A mostly helical protein surface that mixes aromatic and aliphatic side chains with charged ones poses a double problem: a binder must cover the greasy patches without leaving polar groups short of partners or water. The target here is an IrrE N-terminal-like domain-containing protein from a marine sediment metagenome, possibly just one domain of it, and the binder is an 80-residue helical miniprotein. All structures and binding outcomes below come from computer prediction rather than measurement.

Target sequence: MKKEKKKPKDKYRRVKDKWIKATEKWLDILWCKEFAVVWYFDNIPDEENGRDGYVPIASVVTKPQYFDAVITADPVQLVTLSDEDIETKACHEIMHIVLSPYAEWGEQAMQTMGKKEVLGYREYESFAHERVASRLTQIVRRLDRNSKDGPCCHKHEPKQKAPPAKKS

Starting binder: SKEEAKQILKEQLELIKEALEALDSGKNKGLSKEEAKDLKIFFEHLYFLLELSKKHGNKDFKKFKQIVKVIKFIIRLILK

Here is the predicted structure of the unmutated complex.
């Protein structure tokens, strides 16, 4: 008699699939499809947060010079989110990928600065990482919600109002 | 090529100037004052980094291409 090994059921599979789908959508919309993305589901290490009492639901680590990104999300926290919140959080994490070349350039620029300038830049960097990503997310999510095309649209006709993709 | 990188950098500096003018004039896609202020700070800092890179040469042409995509996407969001 052959015994089949049964695969353990993942009670978070549905929310994990939603999360992957949402982040893949935003990778496409935000022109980041060249990134090789790997998804992990685990709790986020405490050393990544700098806020009192806040535990991040997701994080992203990038190497933009190699077009690599690792997105980690906590499925226990994800399952508590509405579909709207999952979309907003997914957009926010992809926005960190969008901003990652700028963030890396800032690190390189600091190597040419004096100590006084580095302190000033560090203050701006702290502002930029979460504040700018959040602002861009709010703007992009507002524009997306105002669209009449719905979440899935295969009949997209770019108009002359959009920048041509073939120009410099 | 060095010539191509110089042209791309020049185009990016002009795009940033256009974005800053749009943010200052309020002619944008319905940004709040706080949104416009934060984006202005971001573009001013990006302008600073591009000028610094121009001053020290174009060592990372691949990064200029990545940043071009970011700048164009953001400008499309805030302009008409």
């Amino acid at each position: 008699m052959k015994k089949e090994k049964k695969k353990p059921k993942d009670k978070y599979r549905r929310v994990k699939d939603k999360w992957i789908k949402a982040t893949e959508k935003w990778l496409d919309i935000l022109w980041c499809k060249e990134f090789a993305v790997v998804w992990y589901f685990d709790n986020i290490p405490d050393e990544e947060n700098g806020r009192d009492g806040y535990v991040p639901i997701a994080s992203v680590v990038t190497k933009p010079q190699y077009f690599d990104a690792v997105i980690t999300a906590d499925p226990v926290q994800l399952v508590t989110l509405s579909d709207e919140d999952i979309e907003t959080k997914a957009c926010h994490e992809i926005m960190h990928i969008v901003l990652s070349p700028y963030a890396e350039w800032g690190e390189q620029a600091m190597q040419t600065m004096g100590k006084k300038e580095v302190l000033g830049y560090r203050e701006y960097e702290s502002f930029a990482h979460e504040r700018v990503a959040s602002r861009l997310t709010q703007i992009v999510r507002r524009l997306d919600r105002n669209s009449k095309d719905g979440p899935c649209c295969h009949k997209h006709e770019p108009k002359q109002k959009a920048p041509p993709a073939k120009k410099s | 090529s060095k010539e191509e990188a110089k042209q791309i950098l020049k185009e990016q500096l002009e795009l940033i100037k256009e974005a800053l003018e749009a943010l200052d004039s309020g002619k944008n896609k319905g940004l709040s004052k706080e949104e416009a202020k934060d984006l202005k700070i971001f573009f001013e800092h990006l302008y600073f980094l591009l000028e610094l890179s121009k001053k020290h040469g174009n060592k990372d042409f691949k990064k200029f291409k990545q940043i071009v995509k970011v700048i164009k996407f953001i400008i499309r969001l805030i302009l008409k």

## Positions 30 and 53

The binder's loop residue G30 only grazes target R142, while S53 in helix 2 rests against target W105. How does G30P/S53V compare with the starting design?

The pair is predicted to weaken binding and is dropped. The variant cannot be placed reliably on the target. Proline restricts a loop and valine favors helices less than most aliphatic residues, so either could be responsible.

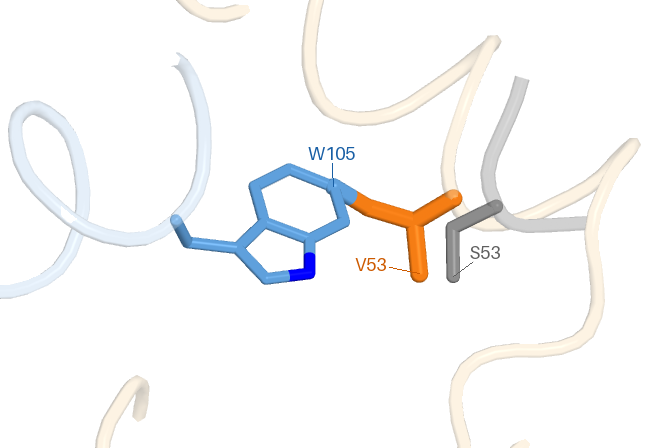
S53V beside target W105, with the old side chain gray, the new one orange and the target blue. The close-ups each come from a single predicted structure, whose polar contacts are dashed; the text goes by what most predictions agree on, which may be fewer bonds.

## Positions 46 and 63

Binder L46 in helix 2 touches target Y102. K63 in helix 3 forms a salt bridge with target E104 and a hydrogen bond with Q108. What does L46M/K63P do?

It is predicted to be tolerated, but brings no gain and is not kept. M46 still meets Y102, and P63 lies against target P101. The lysine's polar bonds therefore seem dispensable, at least in this combination.

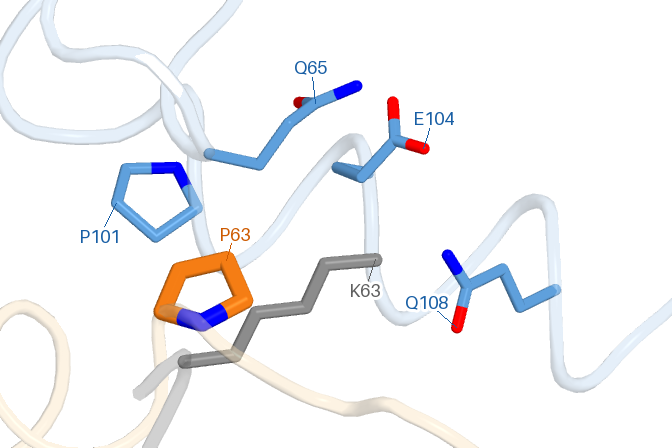
K63P with target Q65, P101, E104 and Q108.

## Position 38

In helix 2, binder D38 forms salt bridges with target R131 and R135 and touches F127. What follows from D38H?

Binding is predicted to diminish, so aspartate stays. No trustworthy bound arrangement emerges. Histidine is larger and mostly uncharged, which probably makes it a poor partner for neighboring arginines.

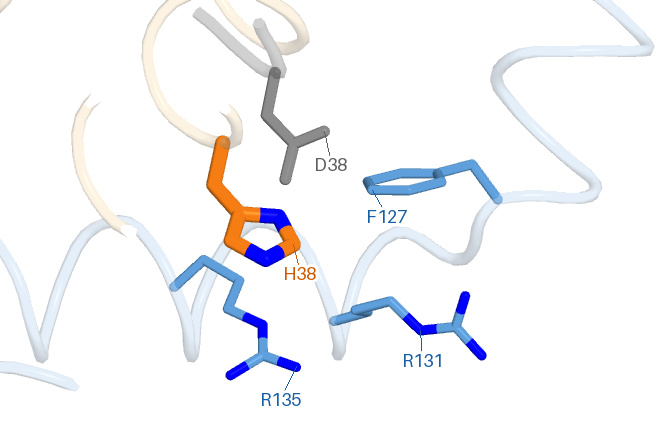
D38H with target F127, R131 and R135.

## Position 64

The ring of binder F64, in helix 3, leans on target W105. How does F64K fare?

The prediction is for essentially unchanged binding, and the starting design stands. K64 makes no lasting target contact, and binder I41 loses touch with target F127. An aromatic ring is apparently not required here in this background.

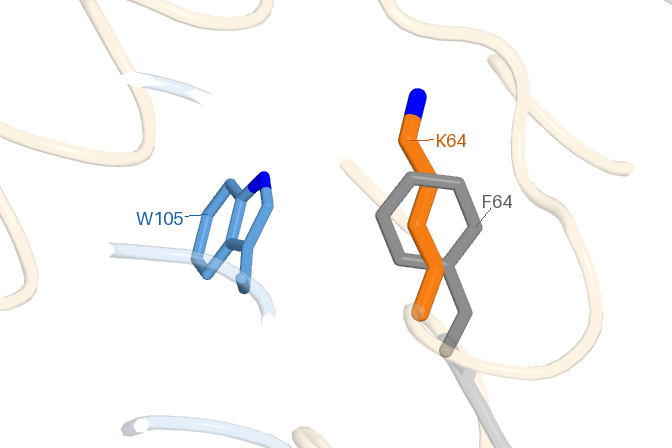
F64K beside target W105.

## Positions 34 and 35

In helix 2, binder E34 only brushes target R135, whereas E35 touches target I139 and forms a salt bridge with R142. What is the effect of E34T/E35R?

This variant is predicted to be severely damaging and is discarded. Its placement on the target is uncertain. Removing two negative charges and adding a positive one beside target arginines plausibly causes repulsion, though neither mutation is isolated.

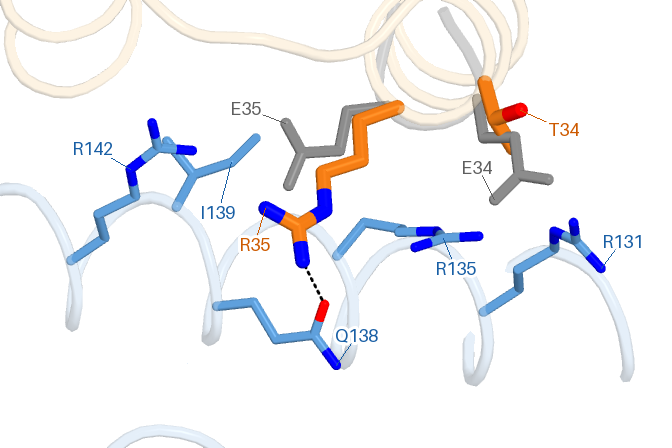
E34T/E35R with target R131, R135, Q138, I139 and R142.

## Position 66

Binder Q66 in helix 3 hydrogen-bonds to the backbone of target P64 and touches P101. What happens with Q66F?

The mutation is predicted to be tolerated, without being carried forward. F66 reaches target C32, E34, F35, F67 and P101, while binder I41 loses target F127. The wider contact may merely repay the lost hydrogen bond.

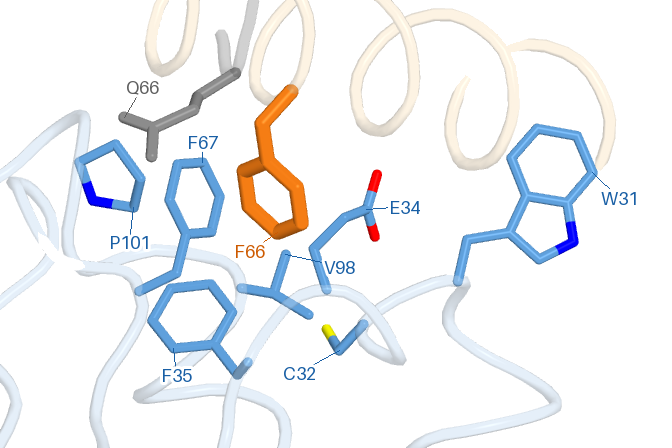
Q66F with target C32, E34, F35, F67 and P101.

## Positions 35 and 76

Binder E35 lies against target I139 and pairs with R142, while R76 in helix 3 has no consistent target partner. Where does E35D/R76Y lead?

Weaker binding is predicted, and both original residues stay. The model finds no dependable way to seat this variant. Aspartate keeps the charge but has less reach, so it may fall short of R142, although the tyrosine could also be at fault.

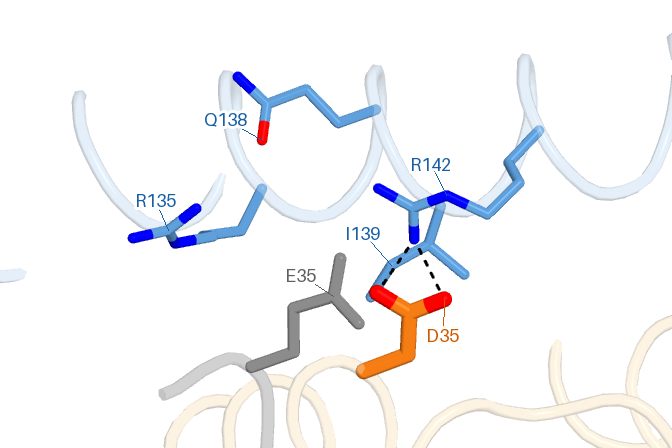
E35D with target R135, Q138, I139 and R142.

## Position 63

Binder K63 makes its salt bridge to target E104 and its hydrogen bond to Q108. What comes of K63L?

It is predicted to boost binding greatly, giving a new best design so far. L63 nestles among target P64, Q65, P101, E104 and W105. Binder D60 now hydrogen-bonds to target Q108, and binder F73 reaches target M95. Leucine probably fills this partly nonpolar hollow better than lysine or the smaller proline, while Q108 still has a partner.

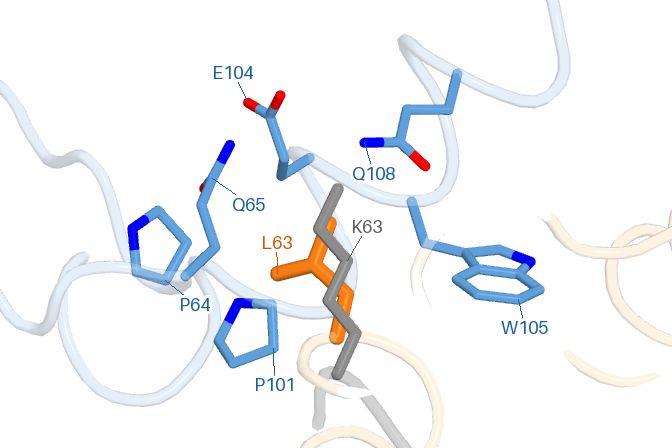
K63L with target P64, Q65, P101, E104, W105 and Q108.

## Positions 45 and 66

Binder H45 in helix 2 hydrogen-bonds to target Y102 and touches Y121 and Y124. Q66 bonds to the backbone of target P64 and touches F67 and P101. With L63 in place, how does H45A/Q66F perform?

The pair is predicted to weaken binding sharply and is rejected. A45 retains only Y124, F66 makes the same contacts as before, and the bond from binder D60 to target Q108 disappears. Since Q66F was neutral earlier, suspicion falls on removing histidine from among the tyrosines, though the background has changed and H45A is not tested alone.

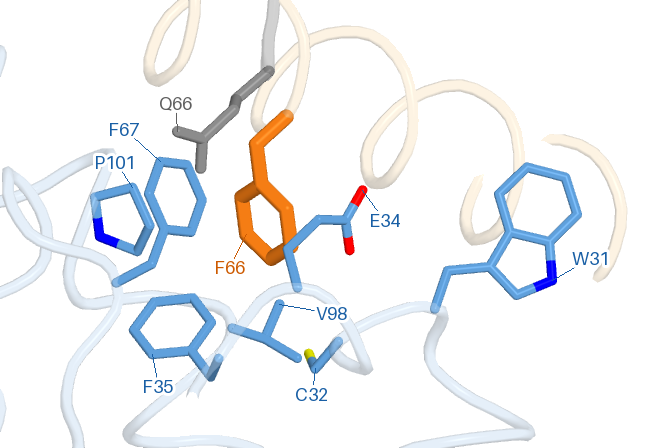
Q66F with target W31, C32, E34, F35, F67 and P101.

## Positions 52 and 53

In helix 2, binder L52 touches target M113, and S53 now hydrogen-bonds to target W105. What does L52I/S53N bring?

Binding is predicted to stay about level, so neither mutation is adopted. I52 meets M113 and also target E117, while N53 touches W105 without the hydrogen bond. That bond seems to contribute little, unless the isoleucine compensates.

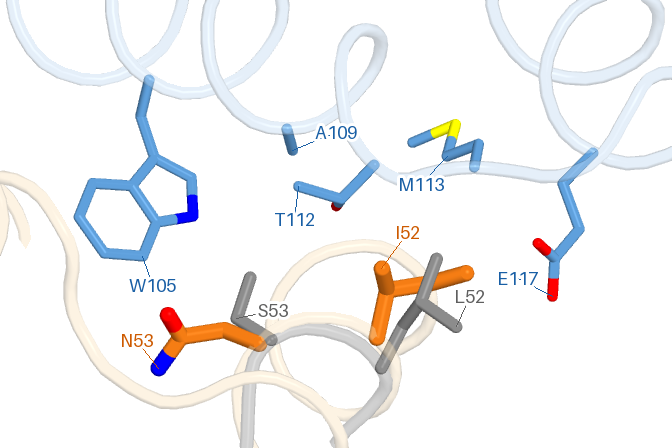
L52I/S53N with target W105, T112, M113 and E117.

## Positions 56 and 67

Binder H56 in helix 2 rests on target T112, and I67 in helix 3 sits against target P101 and W105. How does H56K/I67V turn out?

The combination is predicted to be advantageous and joins K63L in the best design so far. Both new residues keep their predecessors' partners, while binder L63 loses target P64 and binder F73 loses target M95. These contacts do not explain the gain, and neither mutation can be credited alone.

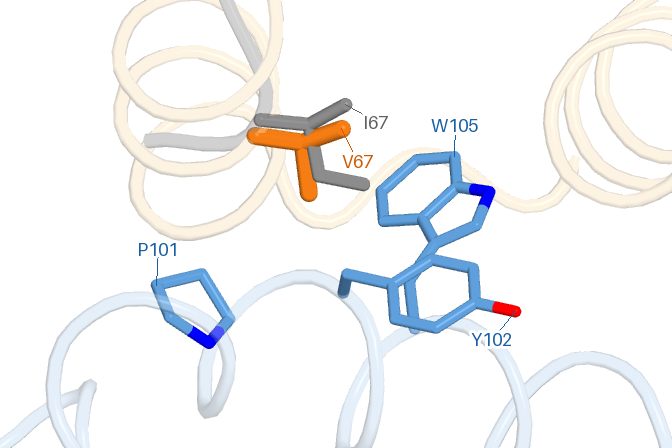
I67V with target P101, Y102 and W105.

## Position 77

Toward the end of helix 3, binder L77 touches target V140. What does L77W do there?

A large loss of binding is predicted, and leucine is retained. W77 keeps V140 and adds target I29, while binder I78 reaches target I139. Added contacts do not account for a loss, but the bulky indole may force the helix into a poorer fit.

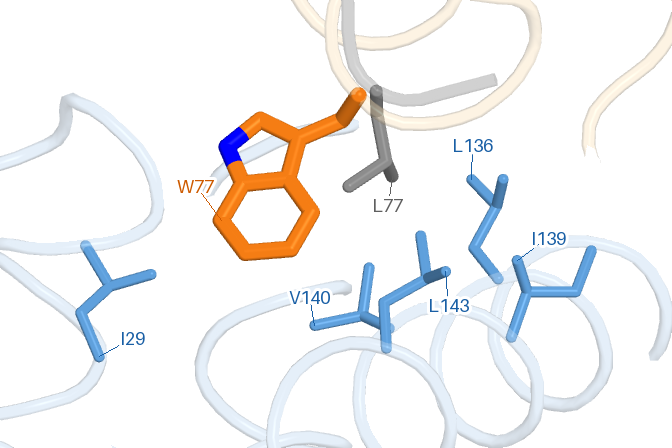
L77W with target I29, L136, I139, V140 and L143.

## Position 67

Binder V67 lies against target P101 and W105. What is the result of V67N?

It is predicted to be highly damaging, so valine stays. N67 keeps both neighbors and hydrogen-bonds to the backbone of target Y102, but binder D60 loses its bond to target Q108. Isoleucine and valine both sit acceptably here, suggesting that one hydrogen bond cannot repay stripping water from an amide among these rings.

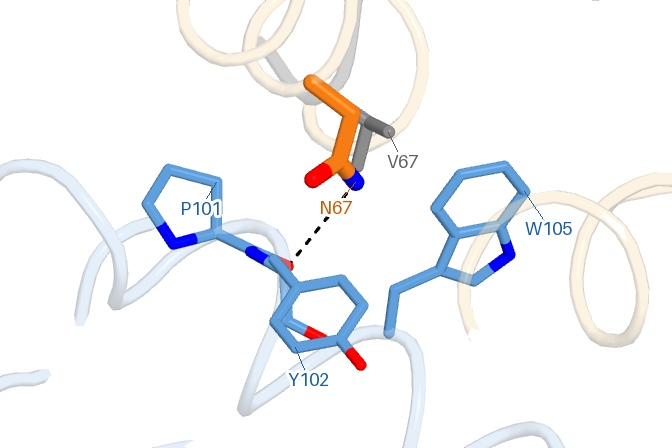
V67N with target P101, Y102 and W105.

## Position 34

Binder E34 makes only glancing contact with target R135. How does E34N affect the complex?

This mutation is predicted to be tolerated and is not taken forward. N34 is just as peripheral to R135. The charge here appears unnecessary, which points toward E35R in the earlier E34T/E35R loss without clearing the threonine.

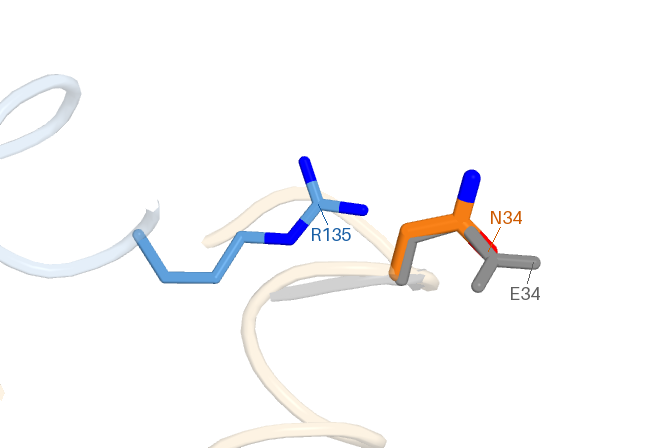
E34N beside target R135.

## Position 64

Binder F64 still leans on target W105. What happens with F64A?

Alanine is predicted to diminish binding and is set aside. A64 still touches W105, but binder H45 no longer rests against target Y102, and binder L49 loses target G106, despite small gains elsewhere. Since lysine was tolerated, this position may need a long side chain to support the binder's helices, although the two variants have different backgrounds.

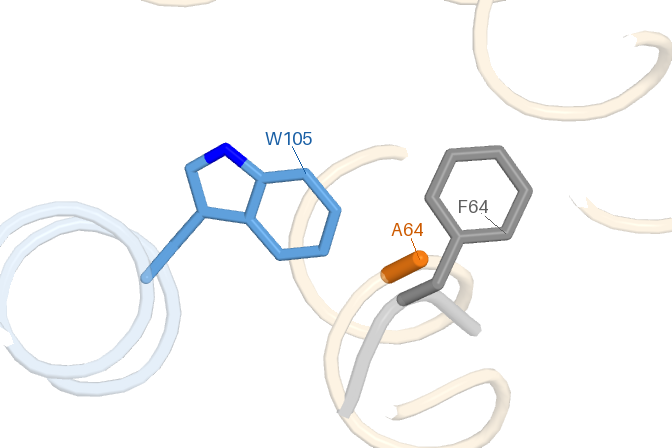
F64A beside target W105.

## Position 49

Binder L49 in helix 2 fits against target Y102, G106 and Y121. How does L49Y compare?

The variant is predicted to weaken binding, leaving leucine in place. Y49 adds target W105, A109 and M113 and hydrogen-bonds to the G106 backbone. However, binder F42 loses target L99, and binder H45 no longer rests against Y102. The larger ring probably makes room for itself at its neighbors' expense.

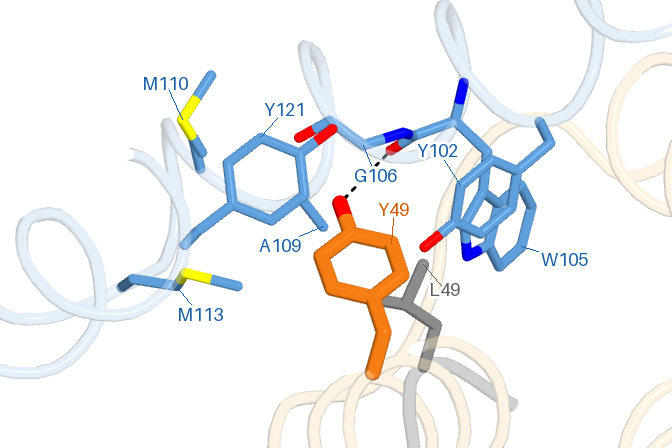
L49Y with target Y102, W105, G106, A109, M113 and Y121.

## Position 73

In helix 3, binder F73 contacts target L30 and V98. What follows from F73L?

Leucine is predicted to strengthen binding and becomes part of the best design so far. L73 keeps both partners and adds target W31. Binder K69 gains a hydrogen bond to the W31 backbone, binder L77 reaches target L30, and binder K29 meets target L143. The smaller side chain likely lets this end of the binder settle closer.

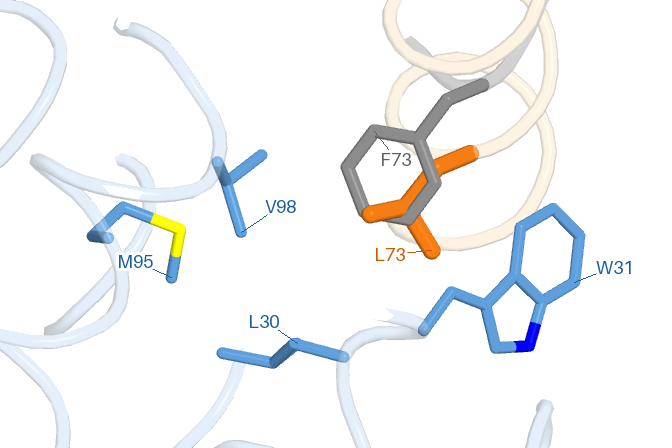
F73L with target L30, W31, M95 and V98.

## Position 52

Binder L52 touches target M113. What does L52M do?

No appreciable change in binding is predicted, and leucine remains. M52 likewise meets M113. Together with the earlier isoleucine variant, this suggests that various medium-sized nonpolar side chains serve here.

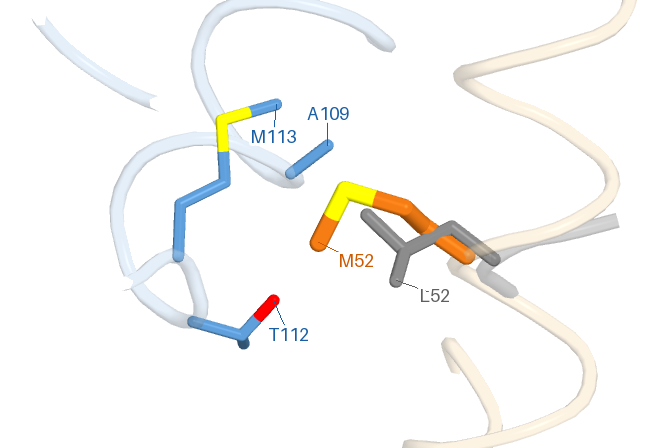
L52M with target A109, T112 and M113.

## What the target wants

The best design overall carries H56K/K63L/I67V/F73L. It is predicted to bind far more strongly than the starting design, with a confidently modelled interface.

Final binder: SKEEAKQILKEQLELIKEALEALDSGKNKGLSKEEAKDLKIFFEHLYFLLELSKKKGNKDFKLFKQVVKVIKLIIRLILK

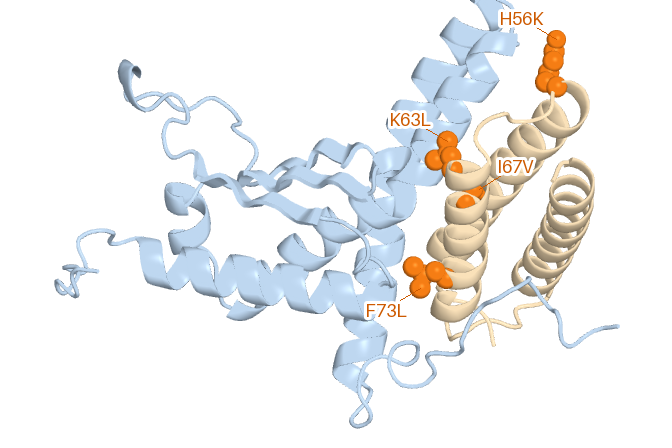
The whole final complex, with the target pale blue, the binder pale orange and the side chains that differ from the start as orange spheres.

The predictions favor a nonpolar center of moderate bulk. Around target P101 and W105, the binder does best with leucine at 63 and a branched aliphatic residue at 67, and may need more than alanine at 64. Leucine is also favored at binder position 49 beside target Y102, and at 73 and 77 beside target L30, W31, V98 and V140. Binder L39, F42 and I74 cover target L99, V132 and L136 in the model, but are never varied.

The polar residues that seem worth preserving are binder D38, facing target R131 and R135, and probably E35, facing R142, and H45, bonded to Y102. The evidence for the latter two comes only from paired mutations. Binder positions 34 and 52 look more permissive.

The predictions argue against large aromatics at binder positions 49 and 77, a polar amide at 67, and the loss or reversal of the negative charges paired with the target's arginines. Extra contacts and hydrogen bonds are no guarantee of stronger predicted binding: the favored side chains appear to be those that fill the available space and leave their neighbors well seated.